# Mutations in a minibinder against an MmcQ/YjbR family protein

The target was an MmcQ/YjbR family DNA-binding protein from an Acidobacteriota bacterium.

Target sequence: MGGSRFHEPMGGCSGRRALRHTAYQAGLTTRHGEVQDLLRDLPGILEKPLWGGLTYRYRDRVVFVLTRRARSILLEMKLTEFEADAALRLPGVRPHSFTRLARTGWIGLSITATTPLSRVSDLVDRSYELRVESSSPI

Starting binder sequence: MELKKEVLKILAEGDDPAVEAIRRRARKARSDEELVDVIAYWAQSIRASGHLRRFMRRLRRRIERILEEDPDSEAYHFVLYYIEKAEAKAQ

All structures and effects described here were computed, by comparing predicted interfaces, and none was measured.

## Q44S + Y81H

Predicted affinity decreased sharply with Q44S + Y81H relative to the parent sequence (the best design so far, here the starting binder). Q44, on binder helix 3, had touched target W51 and hydrogen-bonded to its backbone, while Y81, on helix 5, lay against target H96, F98 and L101. The variant could not be placed reliably, perhaps because smaller, polar side chains covered these patches poorly.

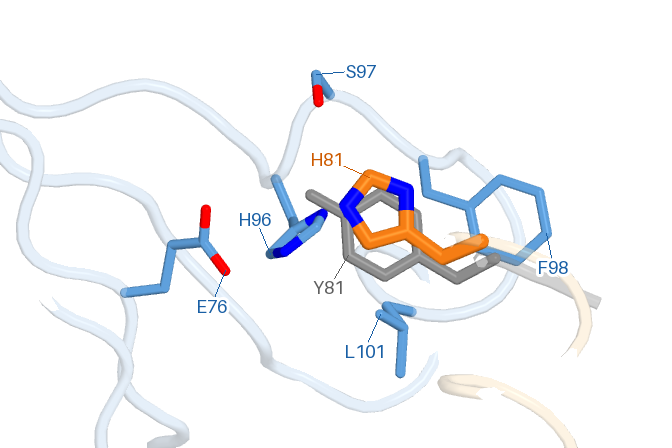
Y81H near target H96, F98 and L101, with the old side chain gray, the new one orange and target residues blue. Here and below, any dashes link polar atoms that lie close in one sampled model; the description keeps to bonds found in a majority of the models.

## E74Y + K85Q

E74Y + K85Q came out far behind in the prediction. On binder helix 5, E74 had formed salt bridges with target R61, K78 and R131 and a hydrogen bond with W106, and K85 had rested on target W51. No dependable binding mode emerged. Removing an acid from a basic cluster was the likelier cause, though K85Q may have contributed.

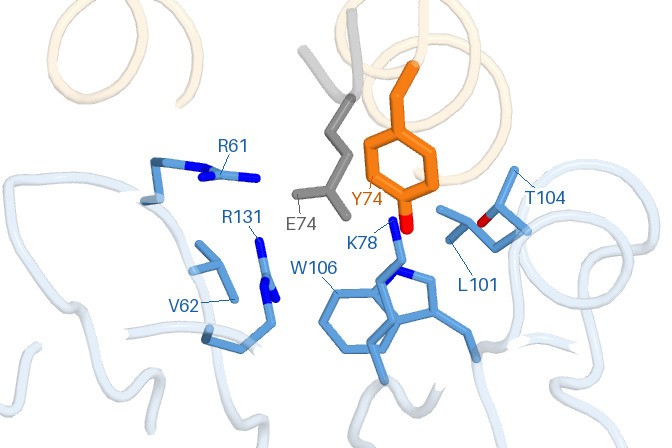
E74Y, laid onto the earlier design's pose, with target R61, K78, W106 and R131.

## F78N + Y81S

F78N + Y81S was expected to hurt binding. Binder F78 had sat against target V62, L101 and W106, and Y81 shared that contact with L101. Small polar side chains probably could not replace the rings on this largely hydrophobic surface, and the variant's position remained uncertain.

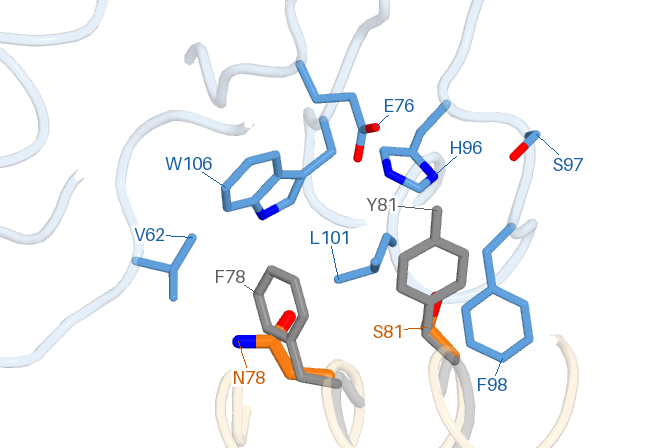
F78N + Y81S, laid onto the earlier design's pose, with target V62, F98, L101 and W106.

## A40I + H77N + E84A

Predicted affinity increased with A40I + H77N + E84A, which became the parent sequence. On helix 3, I40 stayed against target L50 but lacked the backbone hydrogen bond that A40 had made to W51. On helix 5, N77 retained the histidine's contacts with target R100 and L101, while A84 only grazed target F98, which E84 had lain against.

Elsewhere, binder F78 reached target V65, E33 left target R61, and Q44 lost its hydrogen bond to target W51. These mostly diminished contacts did not explain the gain.

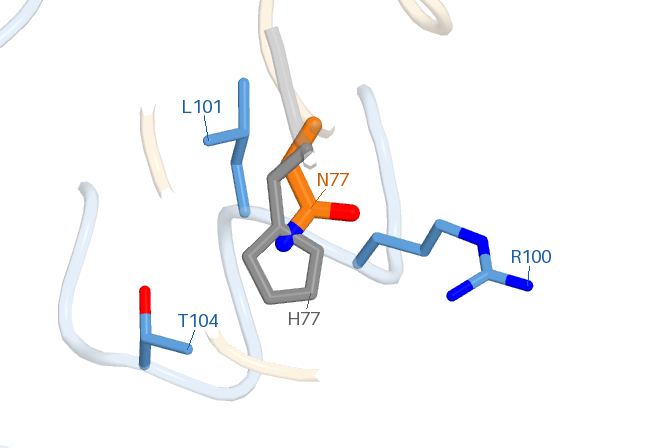
H77N beside target R100, L101 and T104.

## F78Q + Y81A

F78Q + Y81A was computed to be strongly unfavorable and yielded no trustworthy complex. It removed the binder rings that covered target V62, V65, W106, L101, H96 and F98. Glutamine is polar and alanine short, so the result again suggested a need for nonpolar bulk in this part of helix 5.

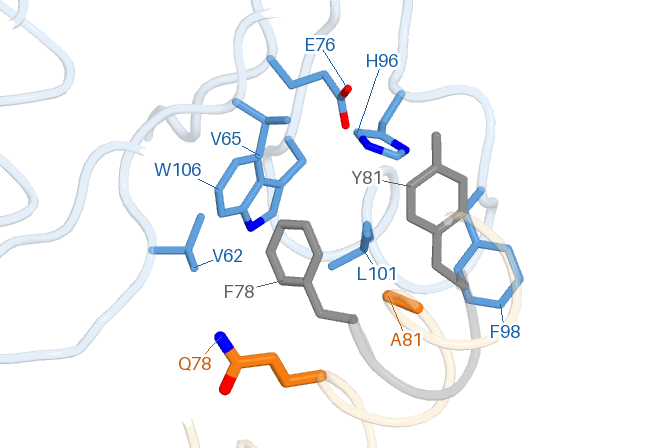
F78Q + Y81A, laid onto the earlier design's pose, with target V62, V65, F98, L101 and W106.

## D37H + L80F

D37H + L80F ranked far lower than the parent sequence. D37, on binder helix 3, had paired with target K48 and R57, and L80, on helix 5, had touched target F98 and R100. The new arrangement was too uncertain to interpret. Histidine could not supply the negative charge, and phenylalanine may have been too bulky.

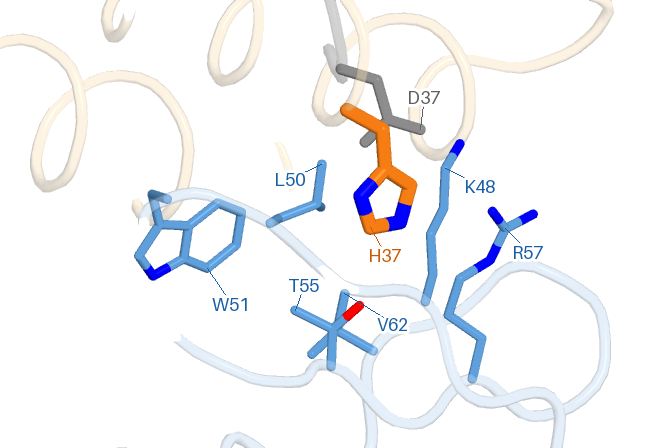
D37H near target K48, L50 and R57.

## E33R + L80Y

E33R + L80Y was expected to hurt considerably. E33, on binder helix 3, had lain against target D60, so arginine might have seemed a good partner, but no reliable binding mode was found. Nearby target K48 and R57 may have repelled it. Alternatively, position 80 may not have accommodated a ring, which would also fit the L80F variant.

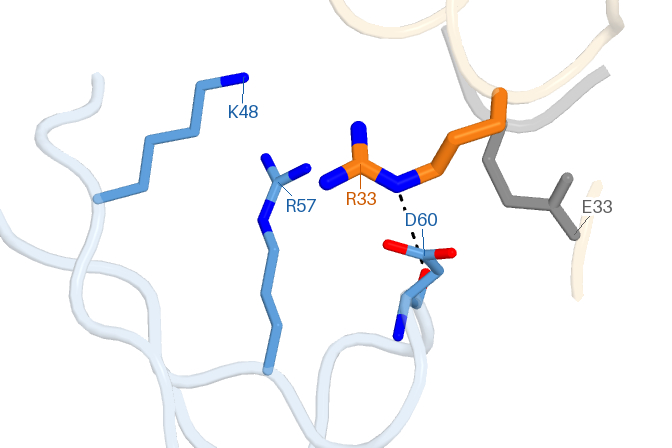
E33R near target K48, R57 and D60.

## F78M + Y81K

F78M + Y81K brought a large decrease in predicted affinity. Binder M78 still touched target L101 and W106 but no longer V62 or V65, and binder E74 stopped leaning on W106. K81 kept the tyrosine's partners and added a salt bridge with target E76. That bridge apparently could not make up for exchanging rigid rings for flexible chains.

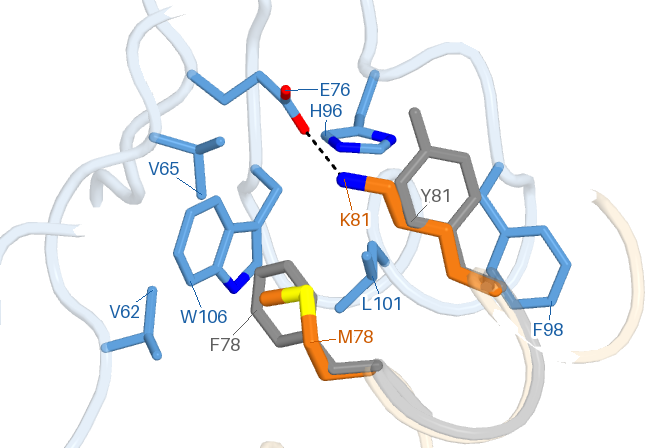
F78M + Y81K with target V62, E76, F98, L101 and W106.

## I40A + A86G

I40A + A86G came out ahead in the prediction and was carried forward. The restored binder A40 still touched target L50. On helix 5, G86 only brushed target W51, where A86 had made firmer contact, while A43 on helix 3 now met that tryptophan. Smaller residues may have let W51 settle between the helices, even though binder F78 lost contact with target V62 and V65.

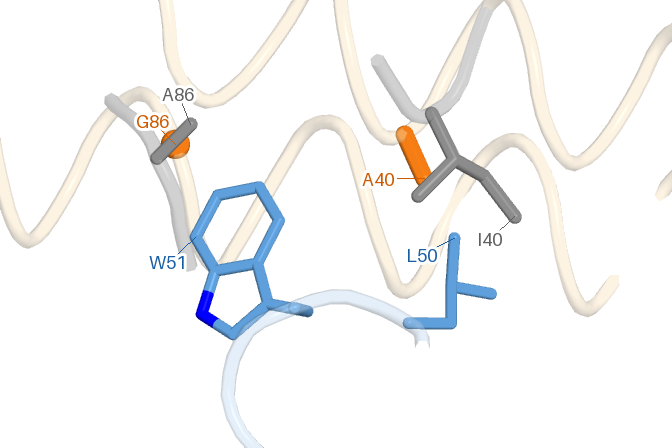
I40A + A86G beside target L50 and W51.

## D37S + A43V + E74L

D37S + A43V + E74L ranked much lower and could not be positioned with confidence. The binder gave up both the D37 salt bridges to target K48 and R57 and those from E74 to target R61, K78 and R131. Neutral replacements probably left these charges unmatched, and valine at 43 may also have crowded target W51.

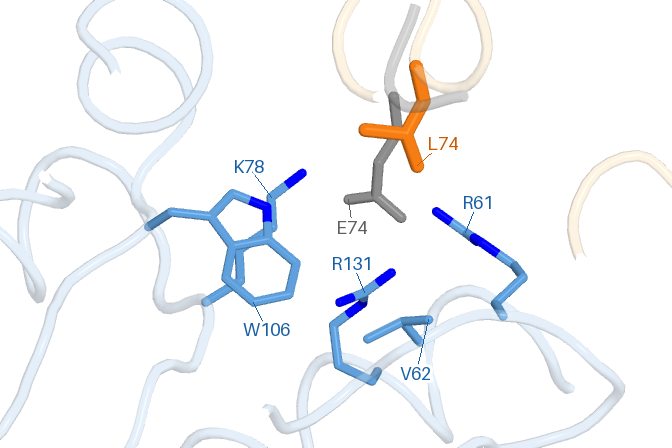
E74L, laid onto the earlier design's pose, with target R61, K78, W106 and R131.

## Y82M + K85L + K89Y

Y82M + K85L + K89Y, all on binder helix 5, was computed to be highly unfavorable. Y82 had spanned target L50 and W51, whereas M82 reached only L50. L85 maintained contact with W51, but Y89 lost even the lysine's faint touch.

Binder F78 regained target V62 and Y81 hydrogen-bonded to target E76, while E74 lost its hydrogen bond to target W106 and N77 left target L101. Poorer enclosure of W51 may have shifted the helix.

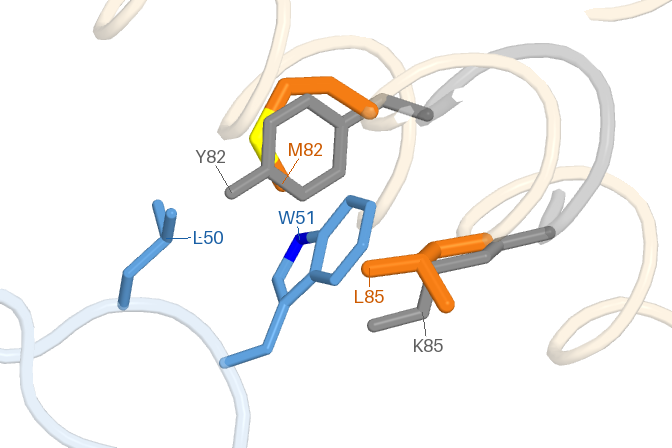
Y82M + K85L beside target L50 and W51.

## D37E + E74I + Y81E

Predicted affinity decreased steeply with D37E + E74I + Y81E, and no credible complex was obtained. Binder position 37 stayed acidic, but isoleucine removed the charge facing target R61, K78 and R131, and glutamate replaced the ring against target F98 and L101. Either mismatch could have been responsible, so the variant said little about D37E itself.

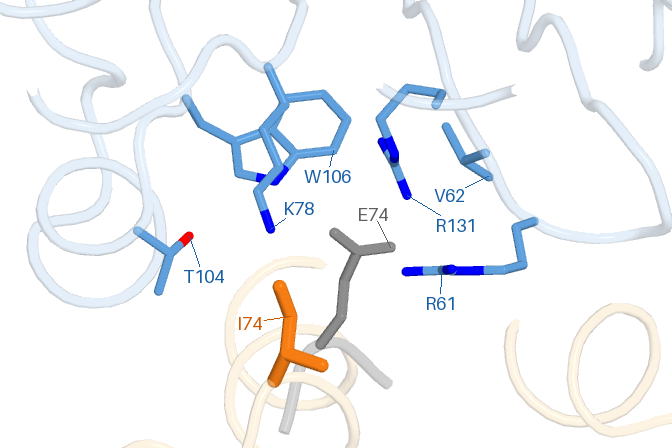
E74I, laid onto the earlier design's pose, with target R61, K78, W106 and R131.

## E33N + K89E

E33N + K89E was expected to help and became the parent sequence. Binder E33 had touched target D60 and R61. N33 stayed against D60 and hydrogen-bonded to its backbone, and binder loop residue S31 also gained a hydrogen bond to D60. A neutral amide plausibly suited this acidic neighbor better. On helix 5, E89 lay against target W51 and hydrogen-bonded to it, where lysine had hardly reached. Either end could have supplied the gain.

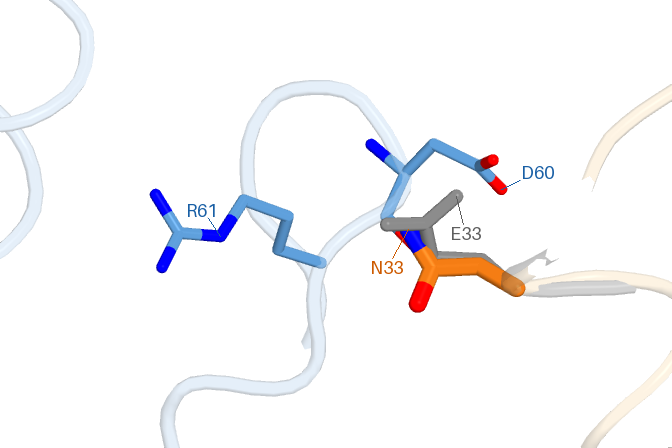
E33N beside target D60 and R61.

## L67W + N77A

L67W + N77A fell far behind in the prediction. On binder helix 4, W67 touched target R100 as leucine had, without finding another partner. A77 kept target L101 but lost R100. Poorer support for that arginine, or crowding by the tryptophan, may have caused the drop.

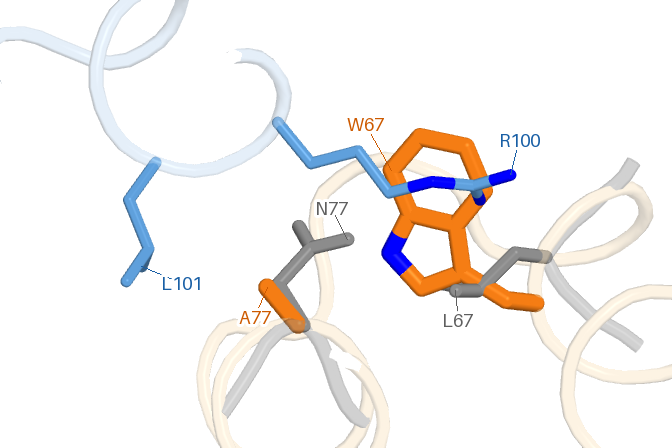
L67W + N77A beside target R100 and L101.

## I66L + D70Q + Y81F

I66L + D70Q + Y81F ranked lower. Binder positions 66, on helix 4, and 70, in a loop, had no persistent target contact before or after, and F81 preserved the contacts with target H96, F98 and L101. However, binder N77 left target R100, and binder D72 approached the like-charged target E81. The cost may therefore have been indirect, through a shifted loop.

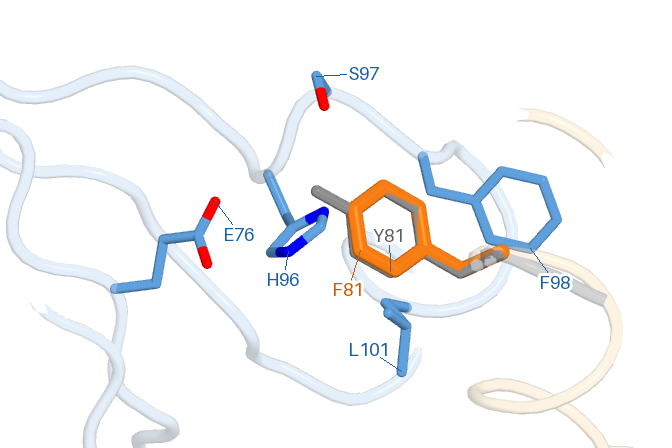
Y81F with target E76, H96, F98 and L101.

## Q44S + Y81F

Q44S + Y81F was computed to be unfavorable. Binder S44 still touched target W51, and F81 still met target H96, F98 and L101, so the contacts offered no clear explanation. Serine may simply have covered less of the tryptophan than glutamine did.

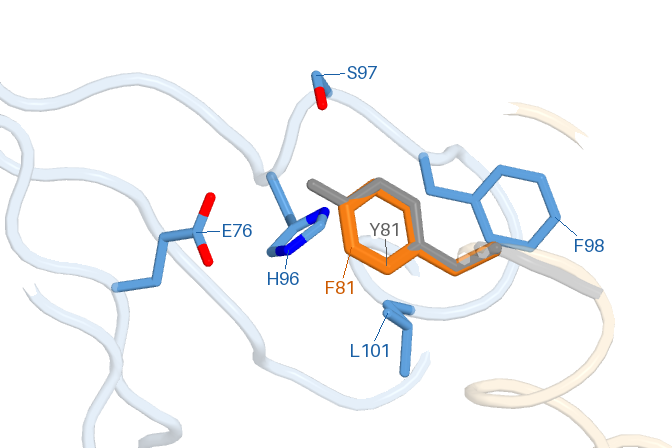
Y81F with target H96, S97, F98 and L101.

## N33I + Q44K + F78A

N33I + Q44K + F78A was expected to hurt badly. Binder I33 spread across target R57, D60, R61 and V62, but the hydrogen bonds from positions 31 and 33 to D60 disappeared. K44 remained against target W51. A78 lost target L101 and W106, and binder E74 also let go of W106. The broader contact at 33 evidently did not compensate for these losses.

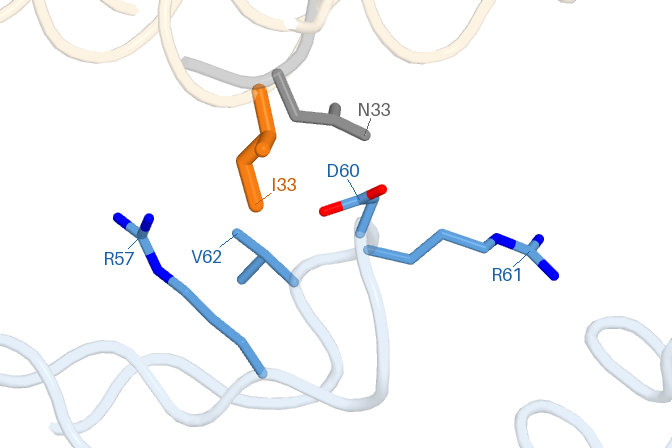
N33I with target R57, D60, R61 and V62.

## D37M + A43L + G86A

With D37M + A43L + G86A, predicted affinity decreased greatly. Binder M37 touched target L50 and R57 but could not replace the salt bridges to K48 and R57. L43, although larger, only skimmed target W51, while A86 renewed contact with it.

Binder Q44 recovered its hydrogen bond to the W51 backbone and N33 reached target R61, but S31 lost its bond to target D60 and binder D72 neared target E81. The missing charge at 37 was a likely contributor.

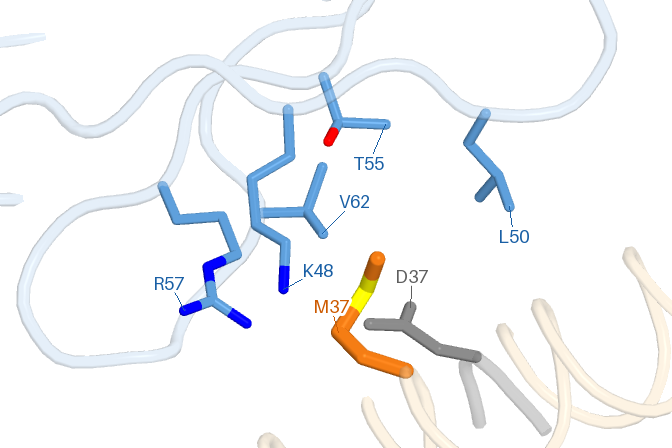
D37M with target K48, L50 and R57.

## I39V + Y81F

I39V + Y81F left predicted affinity about unchanged, and the parent sequence was retained. Position 39, on binder helix 3, stayed out of regular contact, and F81 again met target H96, F98 and L101. Unless I39V masked a cost, the tyrosine hydroxyl was dispensable, suggesting that the accompanying mutations accounted for the earlier Y81F setbacks.

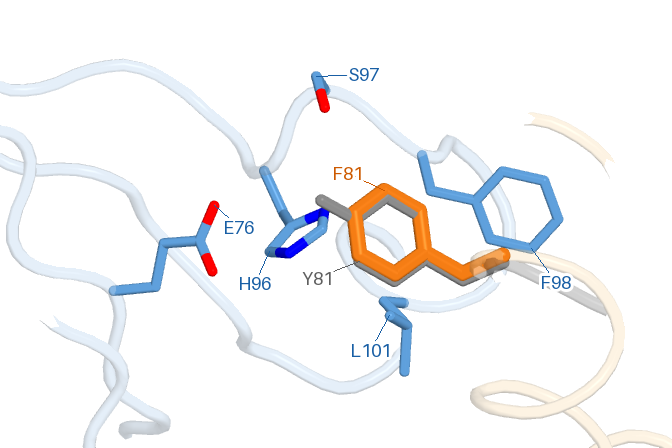
Y81F beside target E76, H96, F98 and L101.

## The resulting design

The best design carried E33N + H77N + E84A + A86G + K89E. It ranked far higher than the starting binder, and its interface was predicted with confidence.

Final binder sequence: MELKKEVLKILAEGDDPAVEAIRRRARKARSDNELVDVIAYWAQSIRASGHLRRFMRRLRRRIERILEEDPDSEAYNFVLYYIAKGEAEAQ

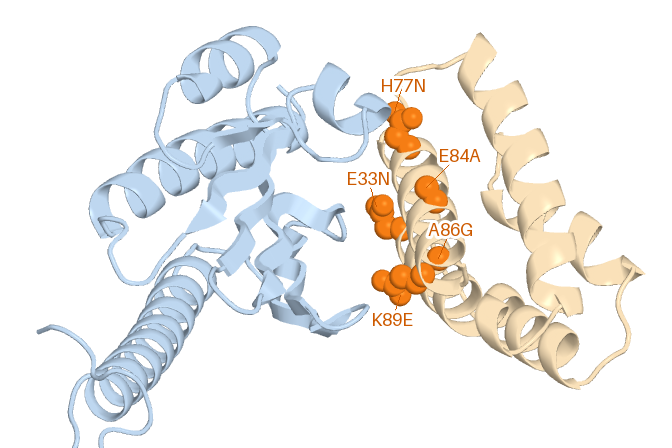
The final complex, with the target pale blue, the binder pale orange and side chains that differ from the start as orange spheres.

## What this target wants from a binder

The predictions favored acids opposite the target's basic patches: binder D37 against K48 and R57, and binder E74 against R61 and R131, with a hydrogen bond to W106. They also favored aromatic rings on helix 5, with F78 on target L101 and W106, and tyrosine or probably phenylalanine at 81 on target H96, F98 and L101. Beside these, binder L67, N77 and L80 supported target R100.

Around target L50 and W51, the preferred binder combined small residues (A40, A43 and G86) with longer ones that covered the tryptophan (Q44, Y82, K85 and E89). At target D60, it used neutral hydrogen-bonding partners, S31 and N33.

Because mutations always came in groups, these preferences remain inferences. The predictions argued against neutralizing binder positions 37 or 74, removing the rings at 78, 81 or 82, and adding bulk at 43, 67 or 80. A new salt bridge or wider hydrophobic contact did not rescue variants that gave up the central acids or rings.